Designing an antibody Fv against archaeal ribosomal protein uL23

Target, large ribosomal subunit protein uL23: MKDIYKILKYPLTTEKAVRSVEAENTLIFAVSKSSNKKEIKWAIEKEYKVKVKGVRTNIDMKGIKKAYIKLDQSTPAVDITSKLGLI

Starting Fv: VH: EVQLVESGGGLIQPGGSLRLSCAASGLTVSNVAMSWVRQAPGKGLEWVSVISPSGSTHYADSVKGRFTISRDNSKNTLYLQMNSLRAEDTAVYYCARDIGYFDSWGQGTLVTVSS VL: DIQMTQSPSSLSASVGDRVTITCQASQDIDYMRNWYQQKPGKAPKLLIYDASTLKTGVPSRFSGSGSGTDFTFTISSLQPEDIATYYCQQGSLSTATFGQGTRLEIK

Backbone model:
Amino acid sequence: MKDIYKILKYPLTTEKAVRSVEAENTLIFAVSKSSNKKEIKWAIEKEYKVKVKGVRTNIDMKGIKKAYIKLDQSTPAVDITSKLGLI
Amino acid sequence: EVQLVESGGGLIQPGGSLRLSCAASGLTVSNVAMSWVRQAPGKGLEWVSVISPSGSTHYADSVKGRFTISRDNSKNTLYLQMNSLRAEDTAVYYCARDIGYFDSWGQGTLVTVSS
Amino acid sequence: DIQMTQSPSSLSASVGDRVTITCQASQDIDYMRNWYQQKPGKAPKLLIYDASTLKTGVPSRFSGSGSGTDFTFTISSLQPEDIATYYCQQGSLSTATFGQGTRLEIK
Repeated sequence: MKDIYKILKYPLTTEKAVRSVEAENTLIFAVSKSSNKKEIKWAIEKEYKVKVKGVRTNIDMKGIKKAYIKLDQSTPAVDITSKLGLI
Repeated sequence: EVQLVESGGGLIQPGGSLRLSCAASGLTVSNVAMSWVRQAPGKGLEWVSVISPSGSTHYADSVKGRFTISRDNSKNTLYLQMNSLRAEDTAVYYCARDIGYFDSWGQGTLVTVSS
Repeated sequence: DIQMTQSPSSLSASVGDRVTITCQASQDIDYMRNWYQQKPGKAPKLLIYDASTLKTGVPSRFSGSGSGTDFTFTISSLQPEDIATYYCQQGSLSTATFGQGTRLEIK
């Protein structure tokens, strides 16, 4: 059994991340540097029971790999962050 | 308002078993990762275990194979089954909401393991 | 094995003093870095998450900073109600490690 939390480290709660939820229907997570877009999509869909439209990743100046996870319109990202208590 | 209320602590002999409960309100235990954190009397905090929304579980090395985290979604309640208890398991046990940090805590329940 | 070493283990300061507590991880890993306050007989209370972000409702005299293995927690002007034990913590959704704590007292 794959371990979702070897892929997903934690959600970002910065002001930029909050605006991304609201403006772009997009969640931002810190993820394992070894993870790829398919694994990240699988982990988010399995963990939160949502449909992912796309995943972008980058590694920031501090070496943190971030995933920008755009959700299908059927699952508003704000509903997920509200249930998790992030806003 | 999130409220977490632990129960089930008490005095137990070494080798015994005990189940702790954490009743939640203001959150749904199946929607967020939930952790147990313990604190021995006069000592610091020690993370014990986490259960994720999907049901994935993780344990500190000190409790692996002896403790089992679980939940009952119909009762909105988190559990910690503690088996093969040792004197070093004596602590106040807290449940907490876990999003990479612990932003909501219960009041704790005391477990004393002593002859 | 990742260990968190918190310094000092105890500290006595006067009202109005600047207080600094440091925390050092044994490895530089990309885990979240958090600070908690615990008063006697009470559950811990989150003050700072992600190194420097104050939780809503936390007074602005509290601050945090740092990256890599070293993080600091500062009270800019100590108040009587700040008597507590303070813990650093490093974690992710699958694990957590706490420092051993710093007891803060008023002279």

The site includes helical target residues Tyr5, Glu47, Lys83 and Leu84, and a strand running from Lys9 to Pro11. Antibody residues are marked VH or VL and numbered sequentially along each chain; unmarked residues are the target's. All structures and binding effects here are computed, not measured. Each variant is made from, and compared with, the best design so far.

Problem: VL Leu93, in CDR-L3, packs against Tyr5, Lys9 and Tyr10 and forms a backbone hydrogen bond with Lys9. What does VL Leu93Ile do?

Solution: Predicted affinity is much lower. Isoleucine keeps the hydrogen bond but loses the Lys9 packing, and the pose shifts. Branching next to the backbone probably fits poorly here.

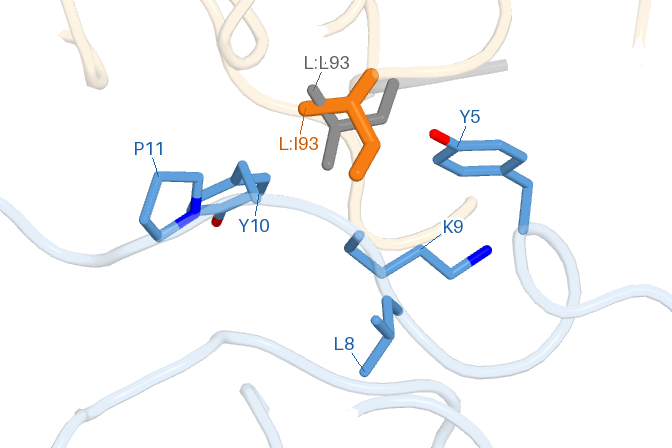
VL Leu93Ile beside Tyr5, Lys9 and Tyr10, with the old side chain gray, the new one orange and target residues blue. Only one of the repeated predictions is pictured each time, with dashes for its possible hydrogen bonds; the text goes by what most predictions agree on, which may be fewer bonds.

Problem: VH Ile99, in CDR-H3, touches Leu86, and VL Ser92 touches Lys9. What follows from VH Ile99Met with VL Ser92Arg?

Solution: The pair has much lower predicted affinity. Methionine moves to Pro11, arginine moves to Tyr5, and the shifted pose loses VL Leu93's backbone bond. Arginine may be unwelcome near positive Lys9, but either change could be responsible.

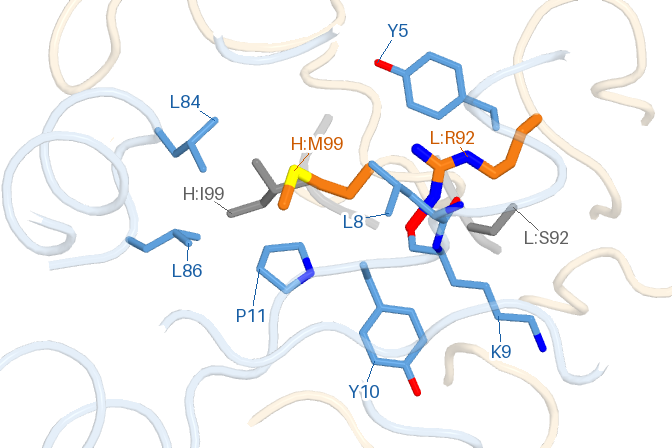
VH Ile99Met and VL Ser92Arg with Tyr5, Lys9, Pro11 and Leu86.

Problem: VL Ser94 rests against Tyr5. How does VL Ser94Tyr fare?

Solution: Predicted affinity is lower. The Fv takes a different pose, with the tyrosine hydrogen-bonding to Asp79. The original arrangement may lack room for a ring.

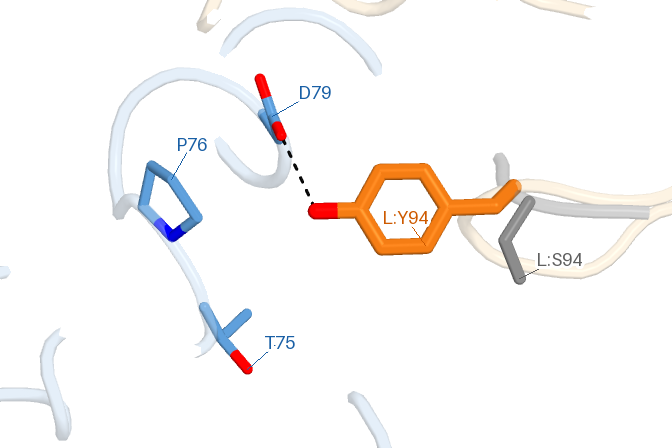
VL Ser94Tyr near Thr75, Pro76 and Asp79, with the old binder laid onto the new pose.

Problem: VH Asn31, in CDR-H1, only grazes Lys83 and Leu84. What about VH Asn31Asp?

Solution: Predicted affinity is higher, making this the best design so far. Aspartate packs against Lys83. Opposite charges plausibly help, although no salt bridge is seen.

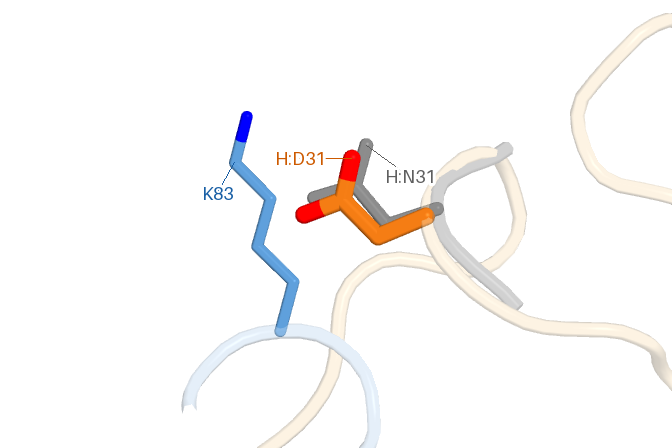
VH Asn31Asp beside Lys83.

Problem: VH Phe102, in CDR-H3, has no steady target contact. What does VH Phe102Leu do?

Solution: Predicted affinity is about the same, and phenylalanine stays. Leucine makes no steady contact either, though VL Leu93 now reaches Pro11.

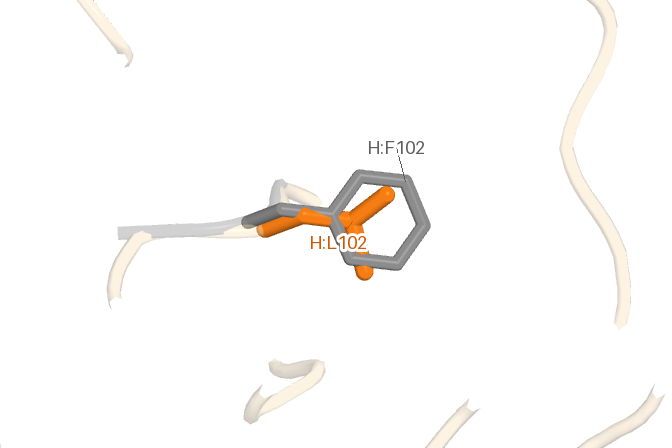
VH Phe102Leu, with no target residue close enough to draw.

Problem: VH Ser54, in CDR-H2, hydrogen-bonds to Glu47, while VL Leu93 holds the Lys9 strand. What happens with VH Ser54Asp and VL Leu93Pro?

Solution: Predicted affinity is much lower, and no reliable pose emerges. Aspartate could repel Glu47, and proline lacks a backbone NH for hydrogen bonding. Their effects cannot be separated.

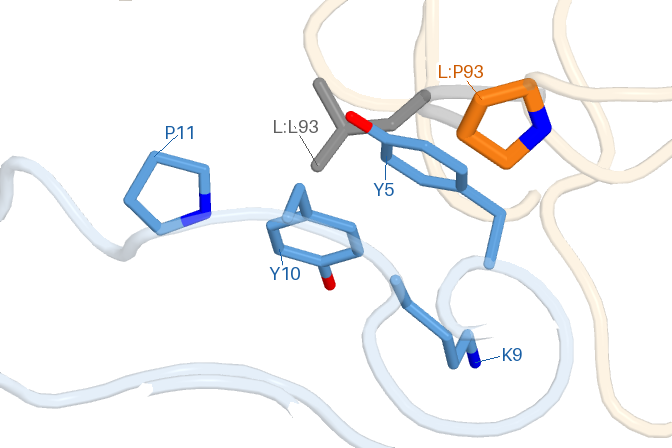
VL Leu93Pro with Tyr5, Lys9, Tyr10 and Pro11.

Problem: VH Asp31 lies against Lys83. How does VH Asp31Ser compare?

Solution: Serine gives much lower predicted affinity. It still touches Lys83, but VH Val32 loses Leu84 and VH Ser54 loses its backbone bond to Glu47. With the asparagine result, this suggests that negative charge matters here.

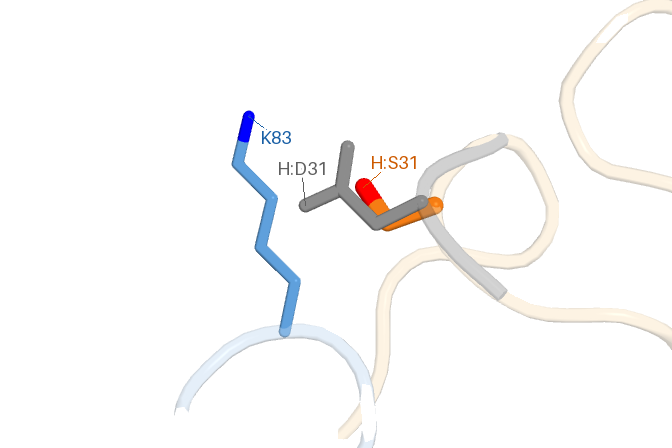
VH Asp31Ser beside Lys83.

Problem: VH Ser52 touches Tyr5 and hydrogen-bonds to Glu47, against which VH Pro53 packs. What do VH Ser52Arg and VH Pro53Thr do together?

Solution: Predicted affinity is much lower, and the pose cannot be placed with confidence. Arginine may be too large despite complementing Glu47's charge, or losing proline may loosen the loop.

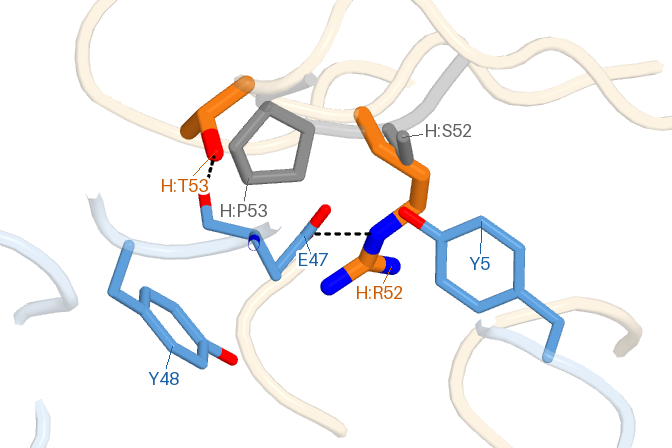
VH Ser52Arg and VH Pro53Thr with Tyr5, Glu47 and Tyr48.

Problem: VH Asp103, in CDR-H3, has no steady contact, and VL Ser92 touches Lys9. What comes of VH Asp103Asn with VL Ser92Asn?

Solution: Predicted affinity is higher, and both are carried forward. VH Asn103 hydrogen-bonds to the backbone of Leu84 and Gly85, VL Asn92 stays against Lys9, and VH Arg97 and VH Ile99 gain packing on Leu84. Unlike aspartate, asparagine can donate side-chain hydrogen bonds to backbone carbonyls, which may help, but neither change is tested alone.

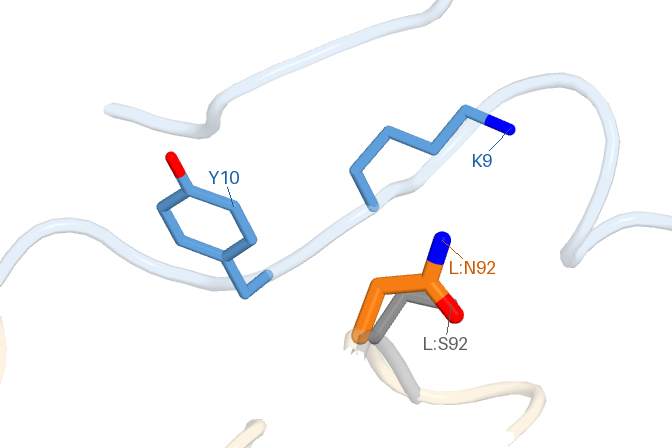
VL Ser92Asn beside Lys9 and Tyr10.

Problem: VH Asp98, also in CDR-H3, makes no steady target contact. What does VH Asp98Asn do?

Solution: This variant has higher predicted affinity and becomes the best design so far. Asparagine makes no steady contact either, but VL Ile29 gains Gly63 and Ile64, and VL Leu93 gains Leu8, while VH Ile99 leaves Pro11. The effect seems indirect, and the contacts do not reveal its cause.

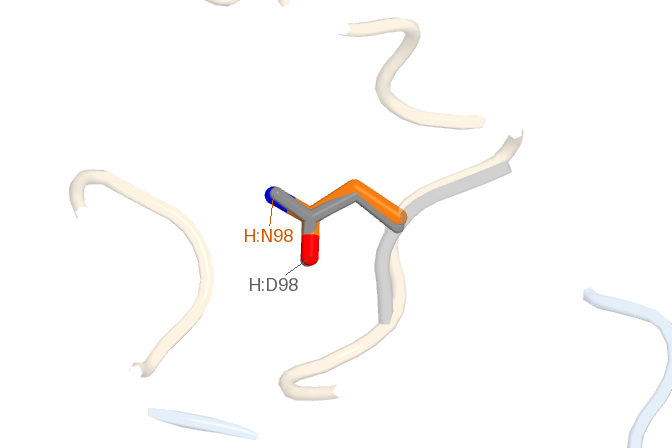
VH Asp98Asn, with no target residue close enough to draw.

Problem: VH Asp31 touches Lys83, and VL Asn92 touches Lys9. What if VH Asp31Asn and VL Asn92Ser restore the starting residues?

Solution: Predicted affinity is lower. Both lysine contacts persist, and VL Asp30 gains a salt bridge to Lys33, but VH Arg97 loses Leu84 and VL Ile29 loses Gly63 and Ile64. This fits the earlier preference for VH Asp31 while leaving the share of VL 92 unknown.

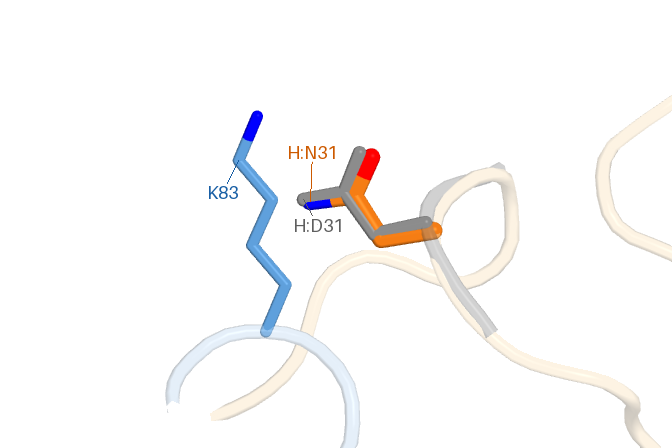
VH Asp31Asn beside Lys83.

Problem: VH Gly100, in CDR-H3, just brushes Tyr10. How does VH Gly100Asp fare?

Solution: Much lower predicted affinity results. Aspartate packs against Tyr10, but VH His58 loses its hydrogen bond to Asp3 and VH Arg97 loses Leu84. The loop may need glycine's small size or flexibility.

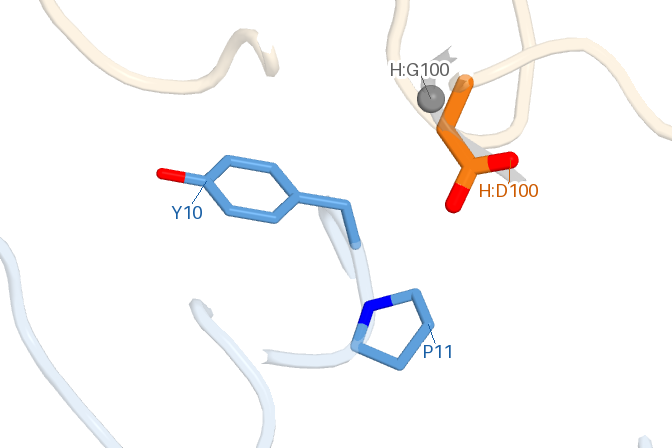
VH Gly100Asp beside Tyr10 and Pro11.

Problem: VH Gly100 lies near Tyr10, and VL Ile29, in CDR-L1, packs against Lys33, Gly63 and Ile64. What about VH Gly100Tyr with VL Ile29Phe?

Solution: Predicted affinity is much lower. Tyrosine reaches Tyr10, Pro11 and the Leu84 backbone, while phenylalanine loses Ile64. VH His58 and VH Arg97 lose the same contacts as with VH Gly100Asp, which hints at crowding at VH 100, though phenylalanine may contribute.

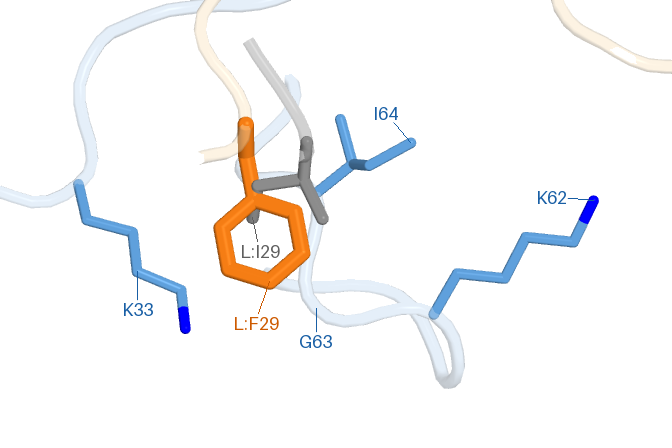
VL Ile29Phe with Lys33, Lys62, Gly63 and Ile64.

Problem: VH Ile99 now packs against Leu84 and Leu86. What does VH Ile99Ala do?

Solution: With alanine, predicted affinity is lower. It hardly reaches either leucine, and new contacts from VH Val32 and VH Arg97 to Lys83 apparently cannot replace that hydrophobic packing.

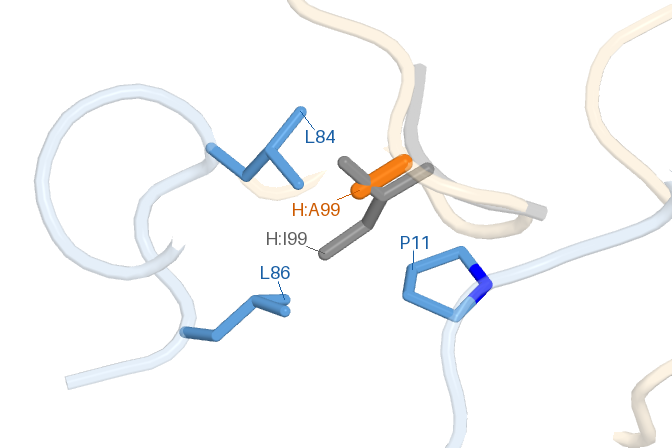
VH Ile99Ala with Pro11, Leu84 and Leu86.

Problem: VH Ser52 touches Tyr5 and hydrogen-bonds to Glu47. How does VH Ser52Leu compare?

Solution: Predicted affinity is much lower. Leucine only skims Glu47, and although VL gains contacts, the hydrogen bonds to Asp3 and Gly85 disappear. This position probably needs a small hydrogen-bond donor, which neither leucine nor arginine is.

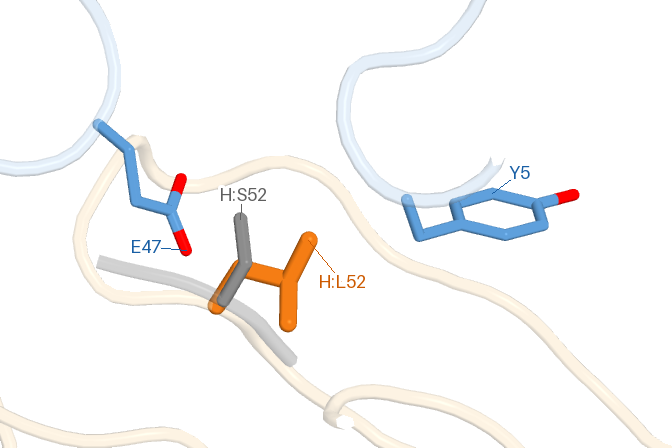
VH Ser52Leu beside Tyr5 and Glu47.

Problem: VH Pro53 packs against Glu47, and VH Asn103 hydrogen-bonds to the Gly85 backbone. What follows from VH Pro53Gly with VH Asn103Val?

Solution: The pair has lower predicted affinity. Glycine forms a backbone hydrogen bond to Glu47, while valine has no steady contact. A floppier CDR-H2, the lost Gly85 bond, or both could be the cause.

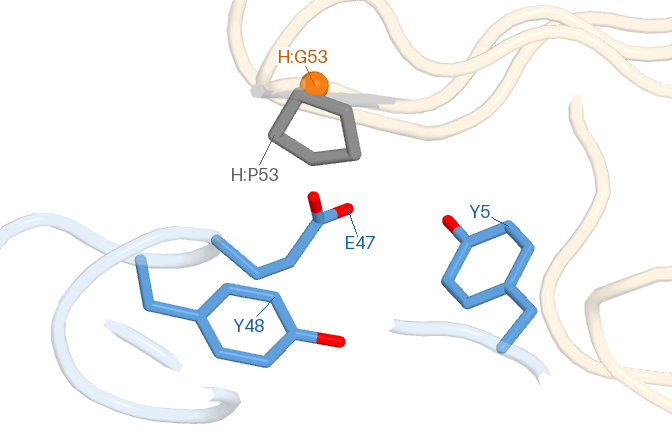
VH Pro53Gly with Tyr5, Glu47 and Tyr48.

The best design overall carries VH Asn31Asp, VH Asp98Asn, VH Asp103Asn and VL Ser92Asn. Its predicted affinity is much higher than that of the starting Fv, and its interface is modelled with confidence.

Final Fv: VH: EVQLVESGGGLIQPGGSLRLSCAASGLTVSDVAMSWVRQAPGKGLEWVSVISPSGSTHYADSVKGRFTISRDNSKNTLYLQMNSLRAEDTAVYYCARNIGYFNSWGQGTLVTVSS VL: DIQMTQSPSSLSASVGDRVTITCQASQDIDYMRNWYQQKPGKAPKLLIYDASTLKTGVPSRFSGSGSGTDFTFTISSLQPEDIATYYCQQGNLSTATFGQGTRLEIK

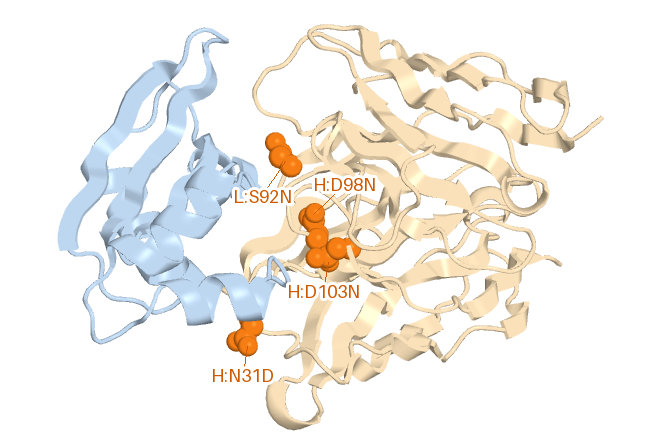
The whole final complex, with the target pale blue, the binder pale orange and side chains that differ from the start as orange spheres.

What does this target want from a binder? Along Tyr5 and Leu8 to Pro11, the predictions favor leucine at VL 93, with its backbone bonded to Lys9, and a small serine at VL 94. At Glu47 they favor serine at VH 52, within a loop that keeps VH Pro53, VH Ser54 and the bond from VH His58 to Asp3.

Near the target's C-terminus, they favor a negative charge at VH 31 facing Lys83 and a hydrophobic isoleucine at VH 99 against Leu84 and Leu86. Neutral asparagine is preferred to aspartate at VH 98. Asparagines at VH 103, bonding to the Gly85 backbone, and VL 92, beside Lys9, are favored as a pair.

The predictions argue against bulk at VH 52 or VL 94, isoleucine at VL 93, trimming VH 99 to alanine, and filling the space at VH Gly100. A new contact is a poor trade when it costs established ones elsewhere.